An arginine closes the chain of the target, a universal stress protein from Pseudomonadota, and offers a binder both a charged side chain and backbone for hydrogen bonding at the end of a hydrophobic strand. The binder examined here is a minibinder of 76 residues. All structures and binding effects described are computed, and none has been measured.

Target sequence: MLKHILLATDGSTASDHAAALAVDLARSMGAKLTSLYAVDPYPYLAVGEMSTEGVQYYMAAAQQEAAAAHAKVQALCNQGSTVVLQTIVVEDRAVSKAIVENAHSEGADMIVIGSHGRTGIAKLMLGSITTKVLAESTLPVLVAR

Starting design: MSEEELRKMKVKAEFEVPDVVFVGKEFSYEILESIGRWLVDRYGRAKSEEEREEIRKALEKVEEAKEEIIREARRR

Here is the predicted structure of the unmutated complex.
């Protein structure tokens, strides 16, 4: 029985569709949901010293975006039968690896992720992160369109 | 064949339903059962005959994948 779903979200409209499907599946199965938001590391500037204020602004903005994305997922989880939600924010340049590694470490049975394309099967357009997750995952992957 | 052996068996599969593509190298029998139950629920909530037909096709593929696991388990 499906027990634990990991959702990768970036707060975009495409990831909103993925969130809705992940929550619907989790509710139907009584599974818990982990929502993961990946943040690119602060881009290093070759200026000798790192600006503390620049880093603080970057990370604060990233945390606000993550919180907004997870709030959308939480709202979906609170509709009808409650879905148990855990939220994770990760900072990693290799986002696809972070998704797959966290799915494993959290004990997920399935990954849910969005897609960028709406063509037929032979011409499905996927974002680069989604393509890499499909290549790297041994878990079932639900690609929301 | 034991339930324990069946639980360990996995198949590669790909399903297409409205708004979703399931892709994976390792679908267990239990995961396929879960997907099947979810698809039956979606079938009951479908708003068009076209959506229902797409879901029905996905359910057939789920059953085919489950049958493949059973056939592979019996060969052992």
């Amino acid at each position: 029985m499906l027990k634990h779903i990991l959702l990768a979200t970036d707060g975009s409209t495409a990831s909103d569709h993925a969130a809705a499907l992940a929550v619907d599946l989790a509710r139907s199965m009584g599974a818990k949901l982990t929502s993961l938001y990946a943040v690119d590391p602060y881009p290093y500037l070759a200026v000798g010293e790192m600006s503390t204020e620049g880093v603080q602004y970057y990370m604060a903005a990233a945390q606000q975006e993550a919180a907004a994305a997870h709030a959308k997922v939480q709202a979906l989880c609170n509709q009808g039968s409650t879905v148990v939600l855990q939220t994770i924010v990760v900072e990693d340049r290799a986002v696809s690896k972070a998704i797959v590694e966290n799915a494993h470490s959290e004990g997920a049975d399935m990954i849910v992720i969005g897609s960028h394309g709406r063509t037929g099967i032979a011409k499905l357009m996927l974002g680069s992160i989604t393509t890499k997750v499909l290549a790297e995952s041994t878990l079932p992957v639900l690609v929301a369109r | 064949m034991s339930e324990e052996e069946l639980r360990k068996m996995k198949v590669k599969a790909e399903f297409e339903v409205p708004d979703v593509v399931f892709v994976g190298k390792e679908f267990s029998y239990e995961i396929l059962e879960s997907i099947g139950r979810w698809l039956v629920d979606r079938y009951g909530r479908a708003k068009s005959e076209e959506e229902r037909e797409e879901i029905r096709k996905a359910l057939e593929k789920v059953e085919e994948a489950k049958e493949e696991i059973i056939r592979e388990a019996r060969r052992r």

The binder's second strand pairs with the target's last, with backbone hydrogen bonds from binder V21 and V23 to target V143 and V141. Just before this strand, binder E16 forms a salt bridge with the terminal arginine, R145, and just after it, binder K25 and F27 meet target A135 and P140. The binder's second helix covers the neighbouring surface, placing I31 and S34 against target L2, and W38 against target L21 and L25. Each variant is made from and compared with the incumbent, the best design so far, which at first is the starting design.

V21D with I31Y leaves predicted affinity about the same. Binder D21 adds a salt bridge to target R145, while the tyrosine leaves target L2 for K3, M29, D109 and M110, hydrogen bonding to D109. However, binder E16 loses its salt bridge and V23 its backbone bond, so gains and losses may cancel.

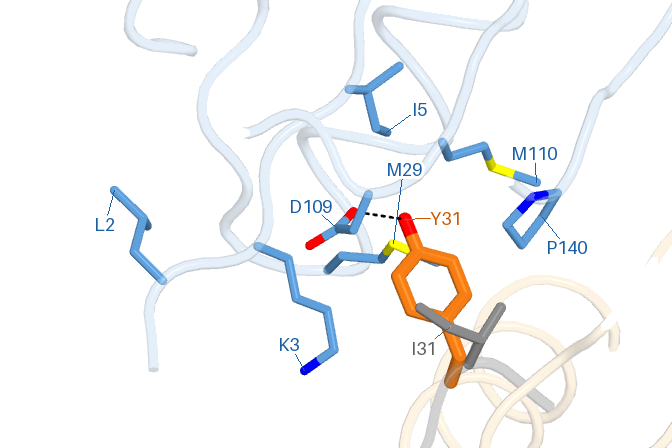
I31Y, with the old side chain gray, the new one orange, and target L2, K3, I5, M29, D109, M110 and P140 blue. Here and below, any dashes link polar atoms that lie close in one sampled model; the text goes by what most predictions agree on, which may be fewer bonds.

F27Y makes no appreciable difference to predicted binding. Either ring rests against target P140 from the loop after the binder's second strand, and the added hydroxyl finds no steady partner.

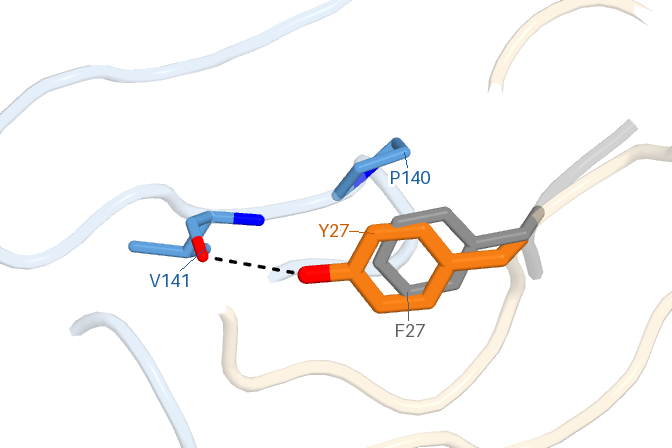
F27Y beside target P140 and V141.

With D19N and V20L, the design is expected to bind about as well as the incumbent. The asparagine loses the backbone bond to target R145 and only grazes that residue, whereas the leucine covers target L21 and L142 as valine does. This hydrophobic patch appears to have room for a somewhat longer side chain.

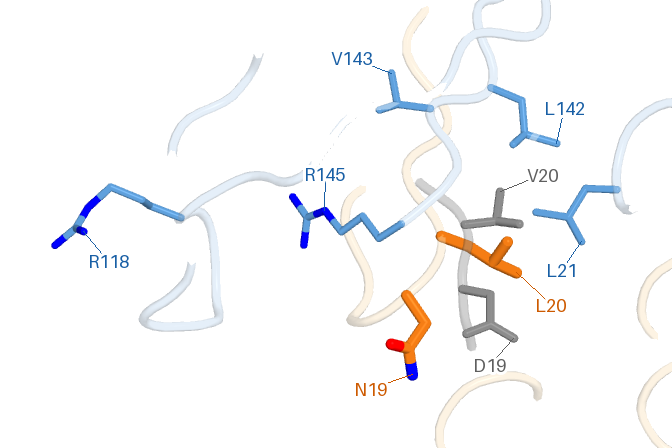
D19N and V20L near target L21, R118, L142, V143 and R145.

I31W together with W38R brings a large predicted loss. The complex cannot be placed reliably, so the new contacts are unknown. In the incumbent, both helix positions face target leucines. Extra bulk at the first or a charge at the second could disturb that fit, but the pair does not separate these explanations.

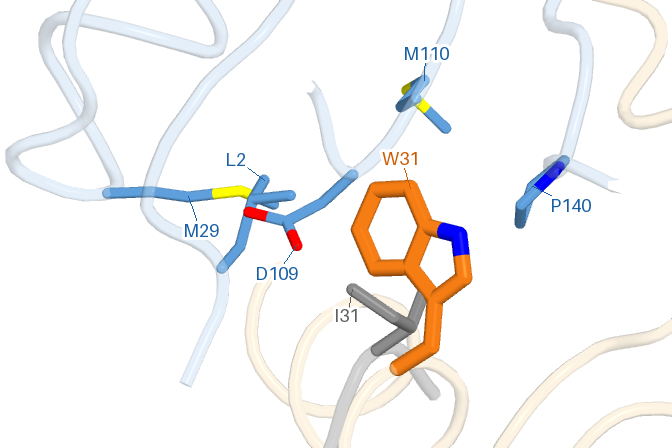
I31W with target L2, M29, D109, M110 and P140.

Under V21T, predicted affinity holds level. Threonine keeps the backbone bond to target V143 but gives up valine's side-chain contact with R145. Both residues are branched at the beta carbon and suit a strand, and the backbone pairing probably matters more here than the side chain.

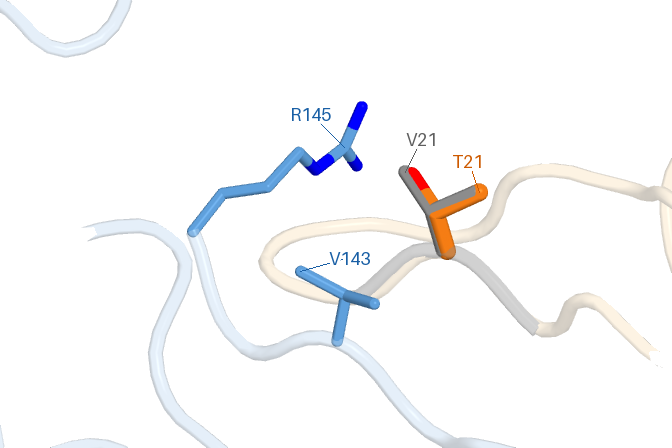
V21T beside target V143 and R145.

E16V with D19M makes predicted binding weaker. Methionine preserves the backbone bond to target R145, but valine cannot replace the glutamate's salt bridge, and binder S34 also slips from its close fit against target L2. Removing both acidic groups near the arginine is a plausible cause, although neither edit is tested alone.

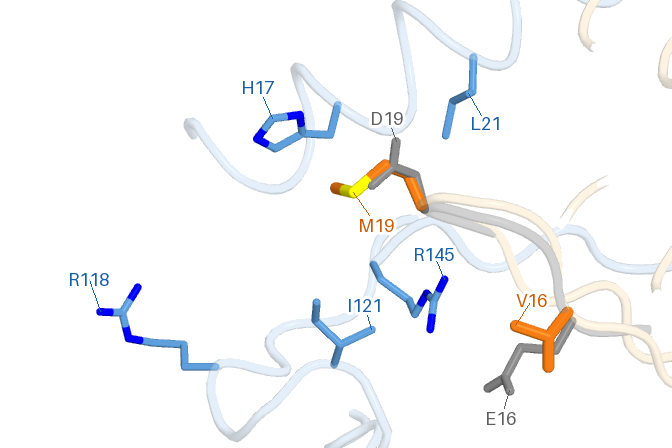
E16V and D19M among target H17, L21, R118, I121 and R145.

F22W yields neither a predicted gain nor a loss. The indole lies on target M110 and L142 just as the phenyl ring does, and binder K25 picks up a bond to the backbone of target L134. The larger aromatic side chain seems to be accommodated without being any more useful.

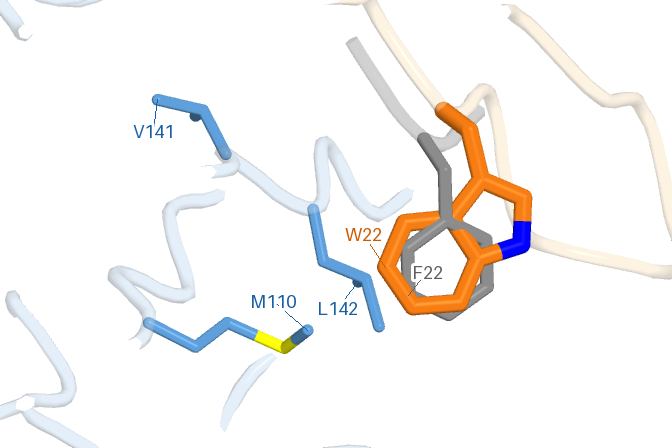
F22W against target M110, V141 and L142.

K25Q leaves predicted binding essentially unchanged. The lysine's hydrogen bond to the backbone of target A135, near the end of a helix, gives way to contact between glutamine and target T138. Either the exchange is even or the original bond contributes little.

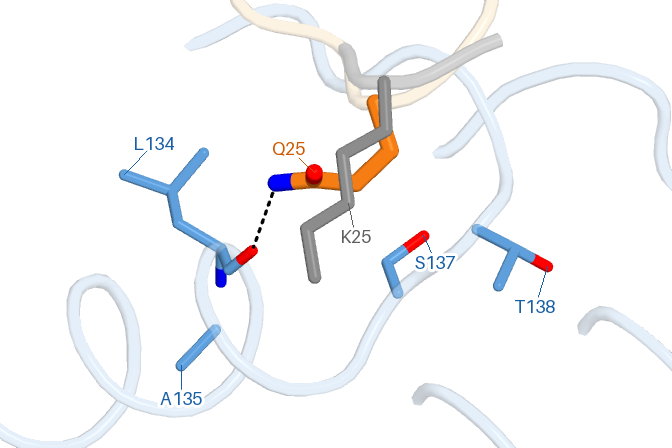
K25Q near target L134, A135, S137 and T138.

Combining K25E and R37K has little effect on predicted affinity. Glutamate loses the bond to target A135, and lysine only brushes target M1, on which the arginine rests. Binder D19 meanwhile gains a hydrogen bond to target H17. Neither lost contact appears essential, and the starting design remains the incumbent.

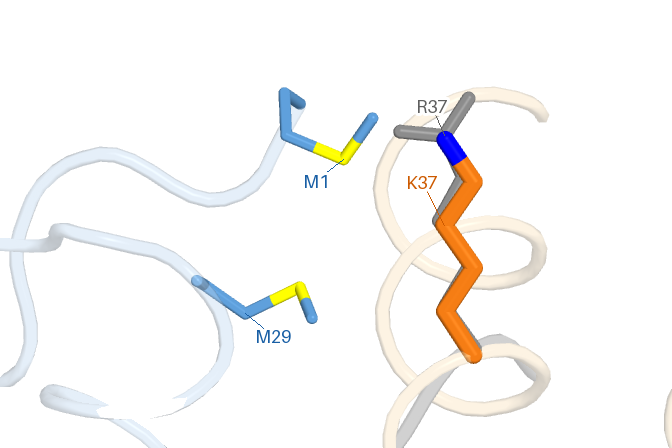
R37K beside target M1 and M29.

With P18G and E30D, predicted affinity rises. In the loop between the binder's strands, glycine comes just within reach of target R145, whereas proline has no steady contact. In the helix, the shorter aspartate loses the bond to the backbone of target M1, and neighbouring I31 gains contact with target P140. A more flexible loop may let the binder settle better, but the contacts do not clearly explain the gain or assign it to either edit. Both are carried forward.

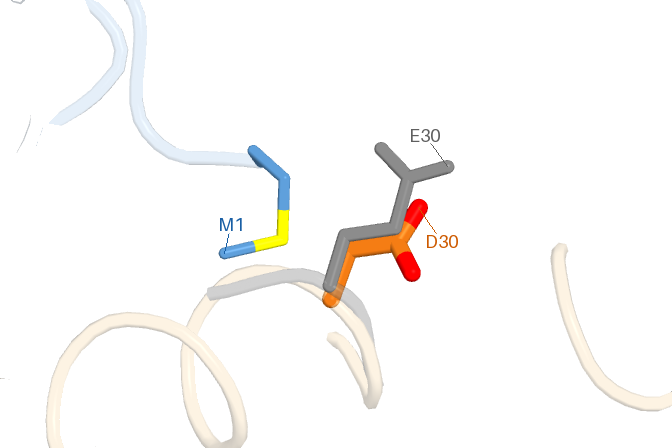
E30D beside target M1.

The variant carrying V23W and S34A is expected to be a weaker binder than this new incumbent. Tryptophan retains valine's contact with target L134 and its backbone bond to V141. Alanine, lacking a hydroxyl, loses the hydrogen bond and the close fit to target L2, keeping only M29. Binder F22, I31 and R37 also shed contacts, suggesting a wider shift that either edit could cause.

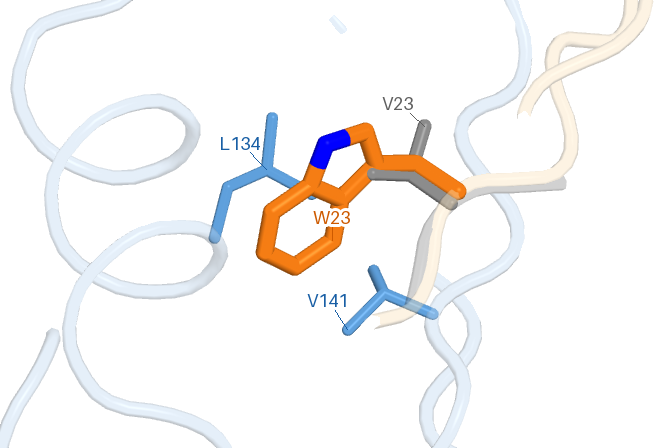
V23W against target L134 and V141.

V23N alone produces a predicted loss. Asparagine still touches target L134 and still pairs with the backbone of V141, so no missing contact accounts for it. The likely reason is chemical: a polar amide must shed water to lie against leucine, whose side chain offers no hydrogen bond in return.

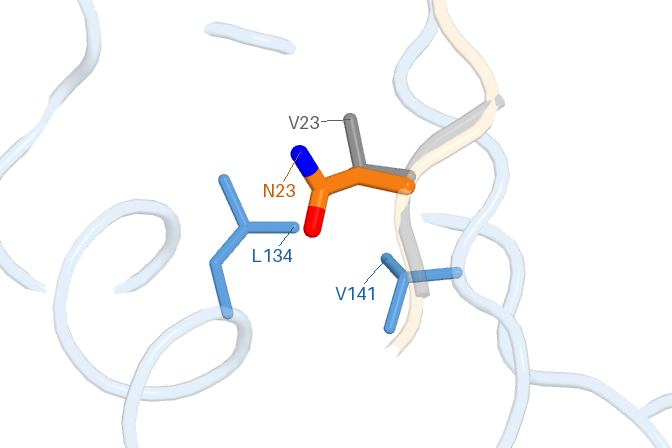
V23N against target L134 and V141.

When F22L is paired with K25D, predicted affinity falls. Leucine reaches target L142 but no longer M110, and aspartate makes no lasting contact. New contacts from binder E26 to target T138 and L139 do not compensate. Since glutamine and glutamate are tolerated at binder position 25 in earlier variants, suspicion leans toward the lost aromatic ring, although this variant does not isolate it.

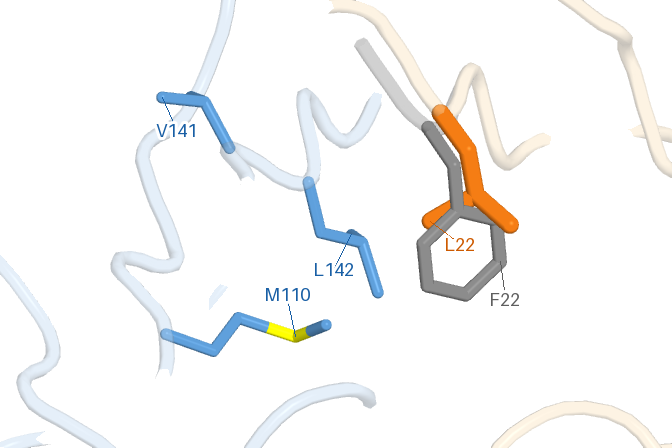
F22L against target M110, V141 and L142.

I31M with R37L makes predicted binding much weaker. Methionine keeps the incumbent's contacts with target D109 and P140 but loses L2, while leucine leaves target M1 and merely skims M29. Binder S34 also loses its close fit to target L2. The helix appears to be releasing the start of the target chain, an effect to which both edits may contribute.

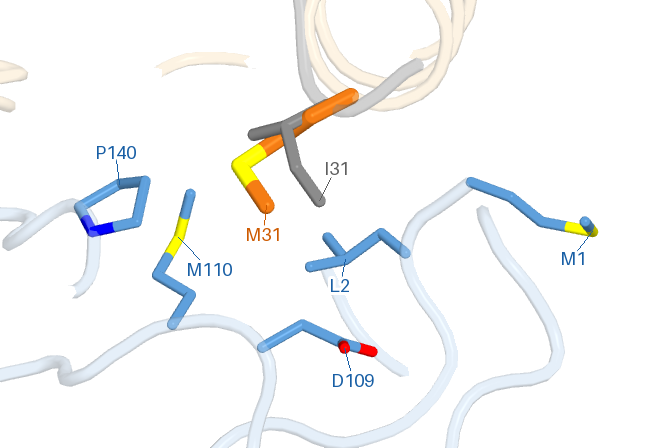
I31M among target M1, L2, D109, M110 and P140.

F27V gives a predicted gain. Valine still meets target P140, which binder F22 now reaches as I31 withdraws from it. Binder K25 adds hydrogen bonds to the backbone of target L134 and S137, while binder D19 loses contact with target H17. The smaller side chain may let the loop sit closer than phenylalanine or tyrosine allows, bringing the lysine's amino group to the carbonyls at the end of the target helix. The edit joins P18G and E30D in the incumbent.

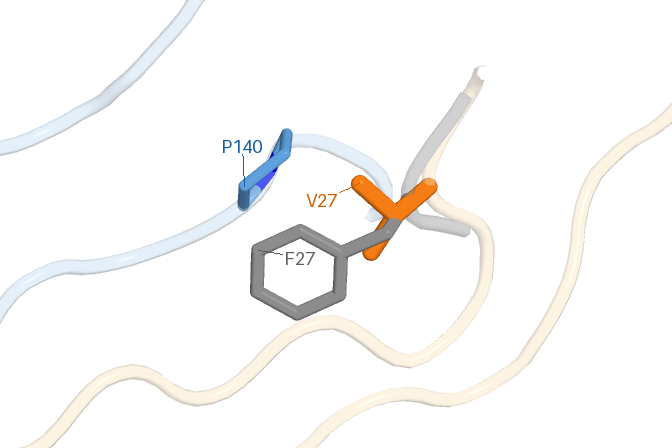
F27V beside target P140.

With D30V and W38N, predicted affinity falls sharply. Valine settles against target M1, and asparagine hydrogen bonds to target D24 and S28 while still touching L25. Gone, however, are the tryptophan's contacts with target L21 and L142, along with that of binder R37 with target M1. Polar bonds probably cannot replace the broad hydrophobic cover of an indole, though a cost from D30V cannot be excluded.

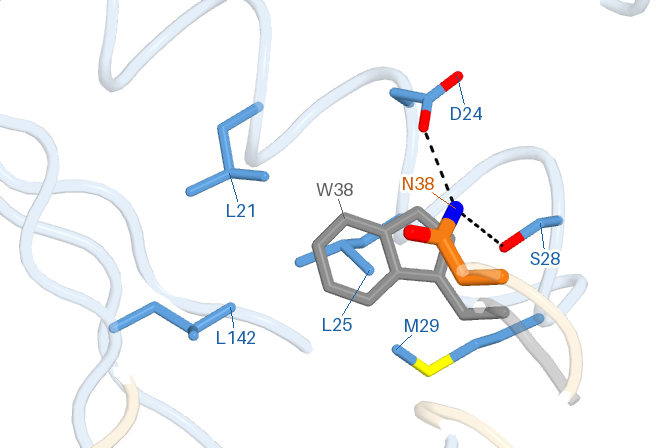
W38N among target L21, D24, L25, S28, M29 and L142.

E26P and Y29F together leave predicted binding about where it stands. Proline, like the glutamate it replaces, makes only glancing contact near target T138, and neither aromatic residue at binder position 29 engages the target steadily. Binder K25 loses its backbone partners, while binder D19 gains target H17 and binder D30 gains target M1. The lysine's bonds therefore seem replaceable, and may not be the whole explanation for F27V.

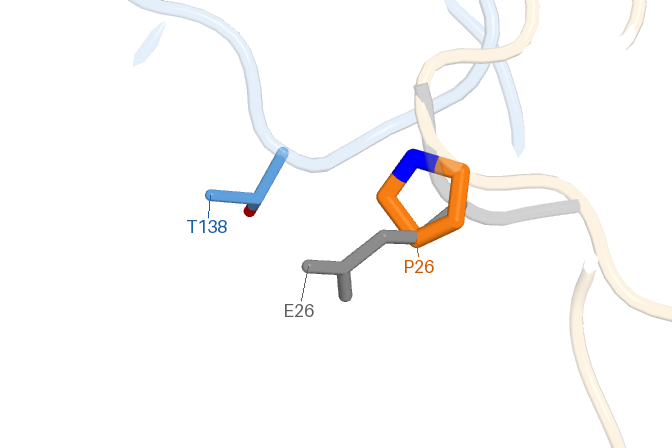
E26P near target T138.

R37I is expected to bind much like the incumbent. Isoleucine leans on target M29 where arginine leans on M1, trading one methionine for another. This tolerance of an aliphatic residue hints that I31M carries more of the earlier loss with R37L, although both the side chain and the background differ.

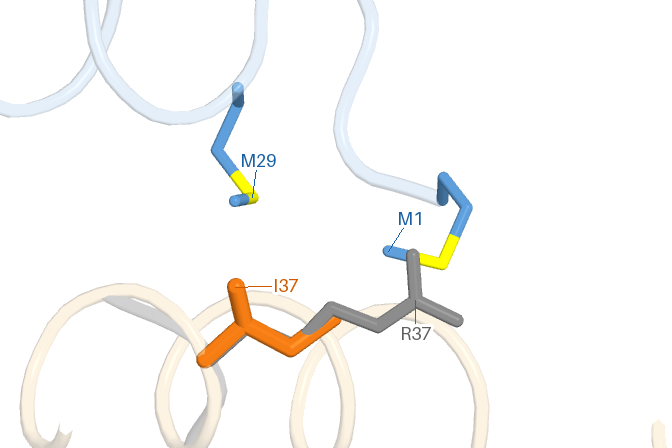
R37I beside target M1 and M29.

V21W brings no clear change in predicted affinity. Tryptophan keeps the backbone bond to target V143 and spreads across L126, L134, V143 and R145, but binder F22 loses contact with target L142. The added surface may be offset by that disturbance next door, and the edit is not retained.

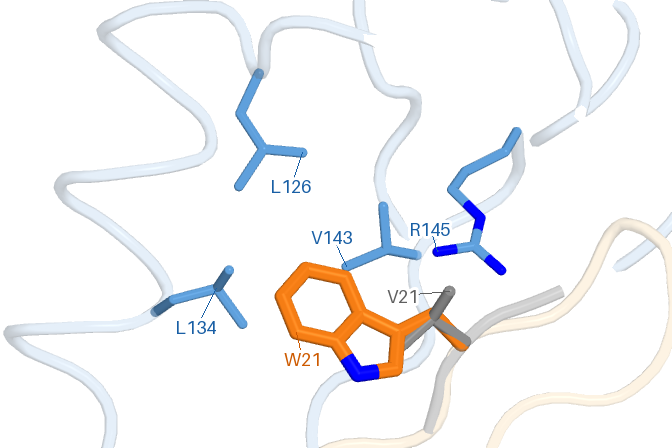
V21W among target L126, L134, V143 and R145.

The best design overall carries P18G, F27V and E30D. Its interface is modelled with confidence, and it is expected to be a much stronger binder than the starting design.

Final design: MSEEELRKMKVKAEFEVGDVVFVGKEVSYDILESIGRWLVDRYGRAKSEEEREEIRKALEKVEEAKEEIIREARRR

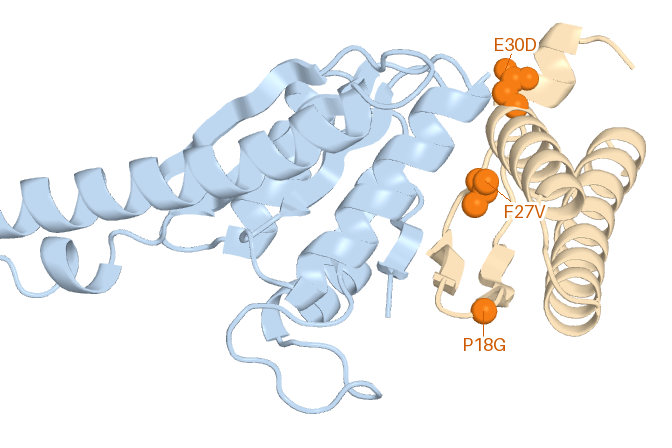
The final complex, with the target pale blue, the binder pale orange, and side chains that differ from the start as orange spheres.

Against this target, the predictions favor a binder that pairs a strand with target V141 and V143 and lays a helix over the adjoining leucines and methionines. Along the binder's strand, they favor an aliphatic residue at position 20, probably an aromatic ring at 22, and valine over a polar amide at 23. Position 21 accepts varied side chains, all of which keep its backbone bond. Acidic character near target R145, supplied by binder E16 and D19, appears worth retaining. In the binder's loops, valine is preferred to an aromatic ring at 27, and position 25 is fairly permissive. Glycine at 18 and aspartate at 30 are favored as a pair.

On the binder's helix, the predictions favor keeping I31 and the hydroxyl of S34 against target L2, and the indole of W38 across target L21, L25 and L142, with binder R42 and R45 forming salt bridges to target D24. Every large predicted loss involves replacing binder I31 or W38, although always in a pair of edits, and tyrosine at 31 is tolerated in one variant. The changes to avoid, on this evidence, are those that put polar or charged side chains on the target's leucines or loosen the hold on the start of its chain, while extra bulk alone brings no predicted gain.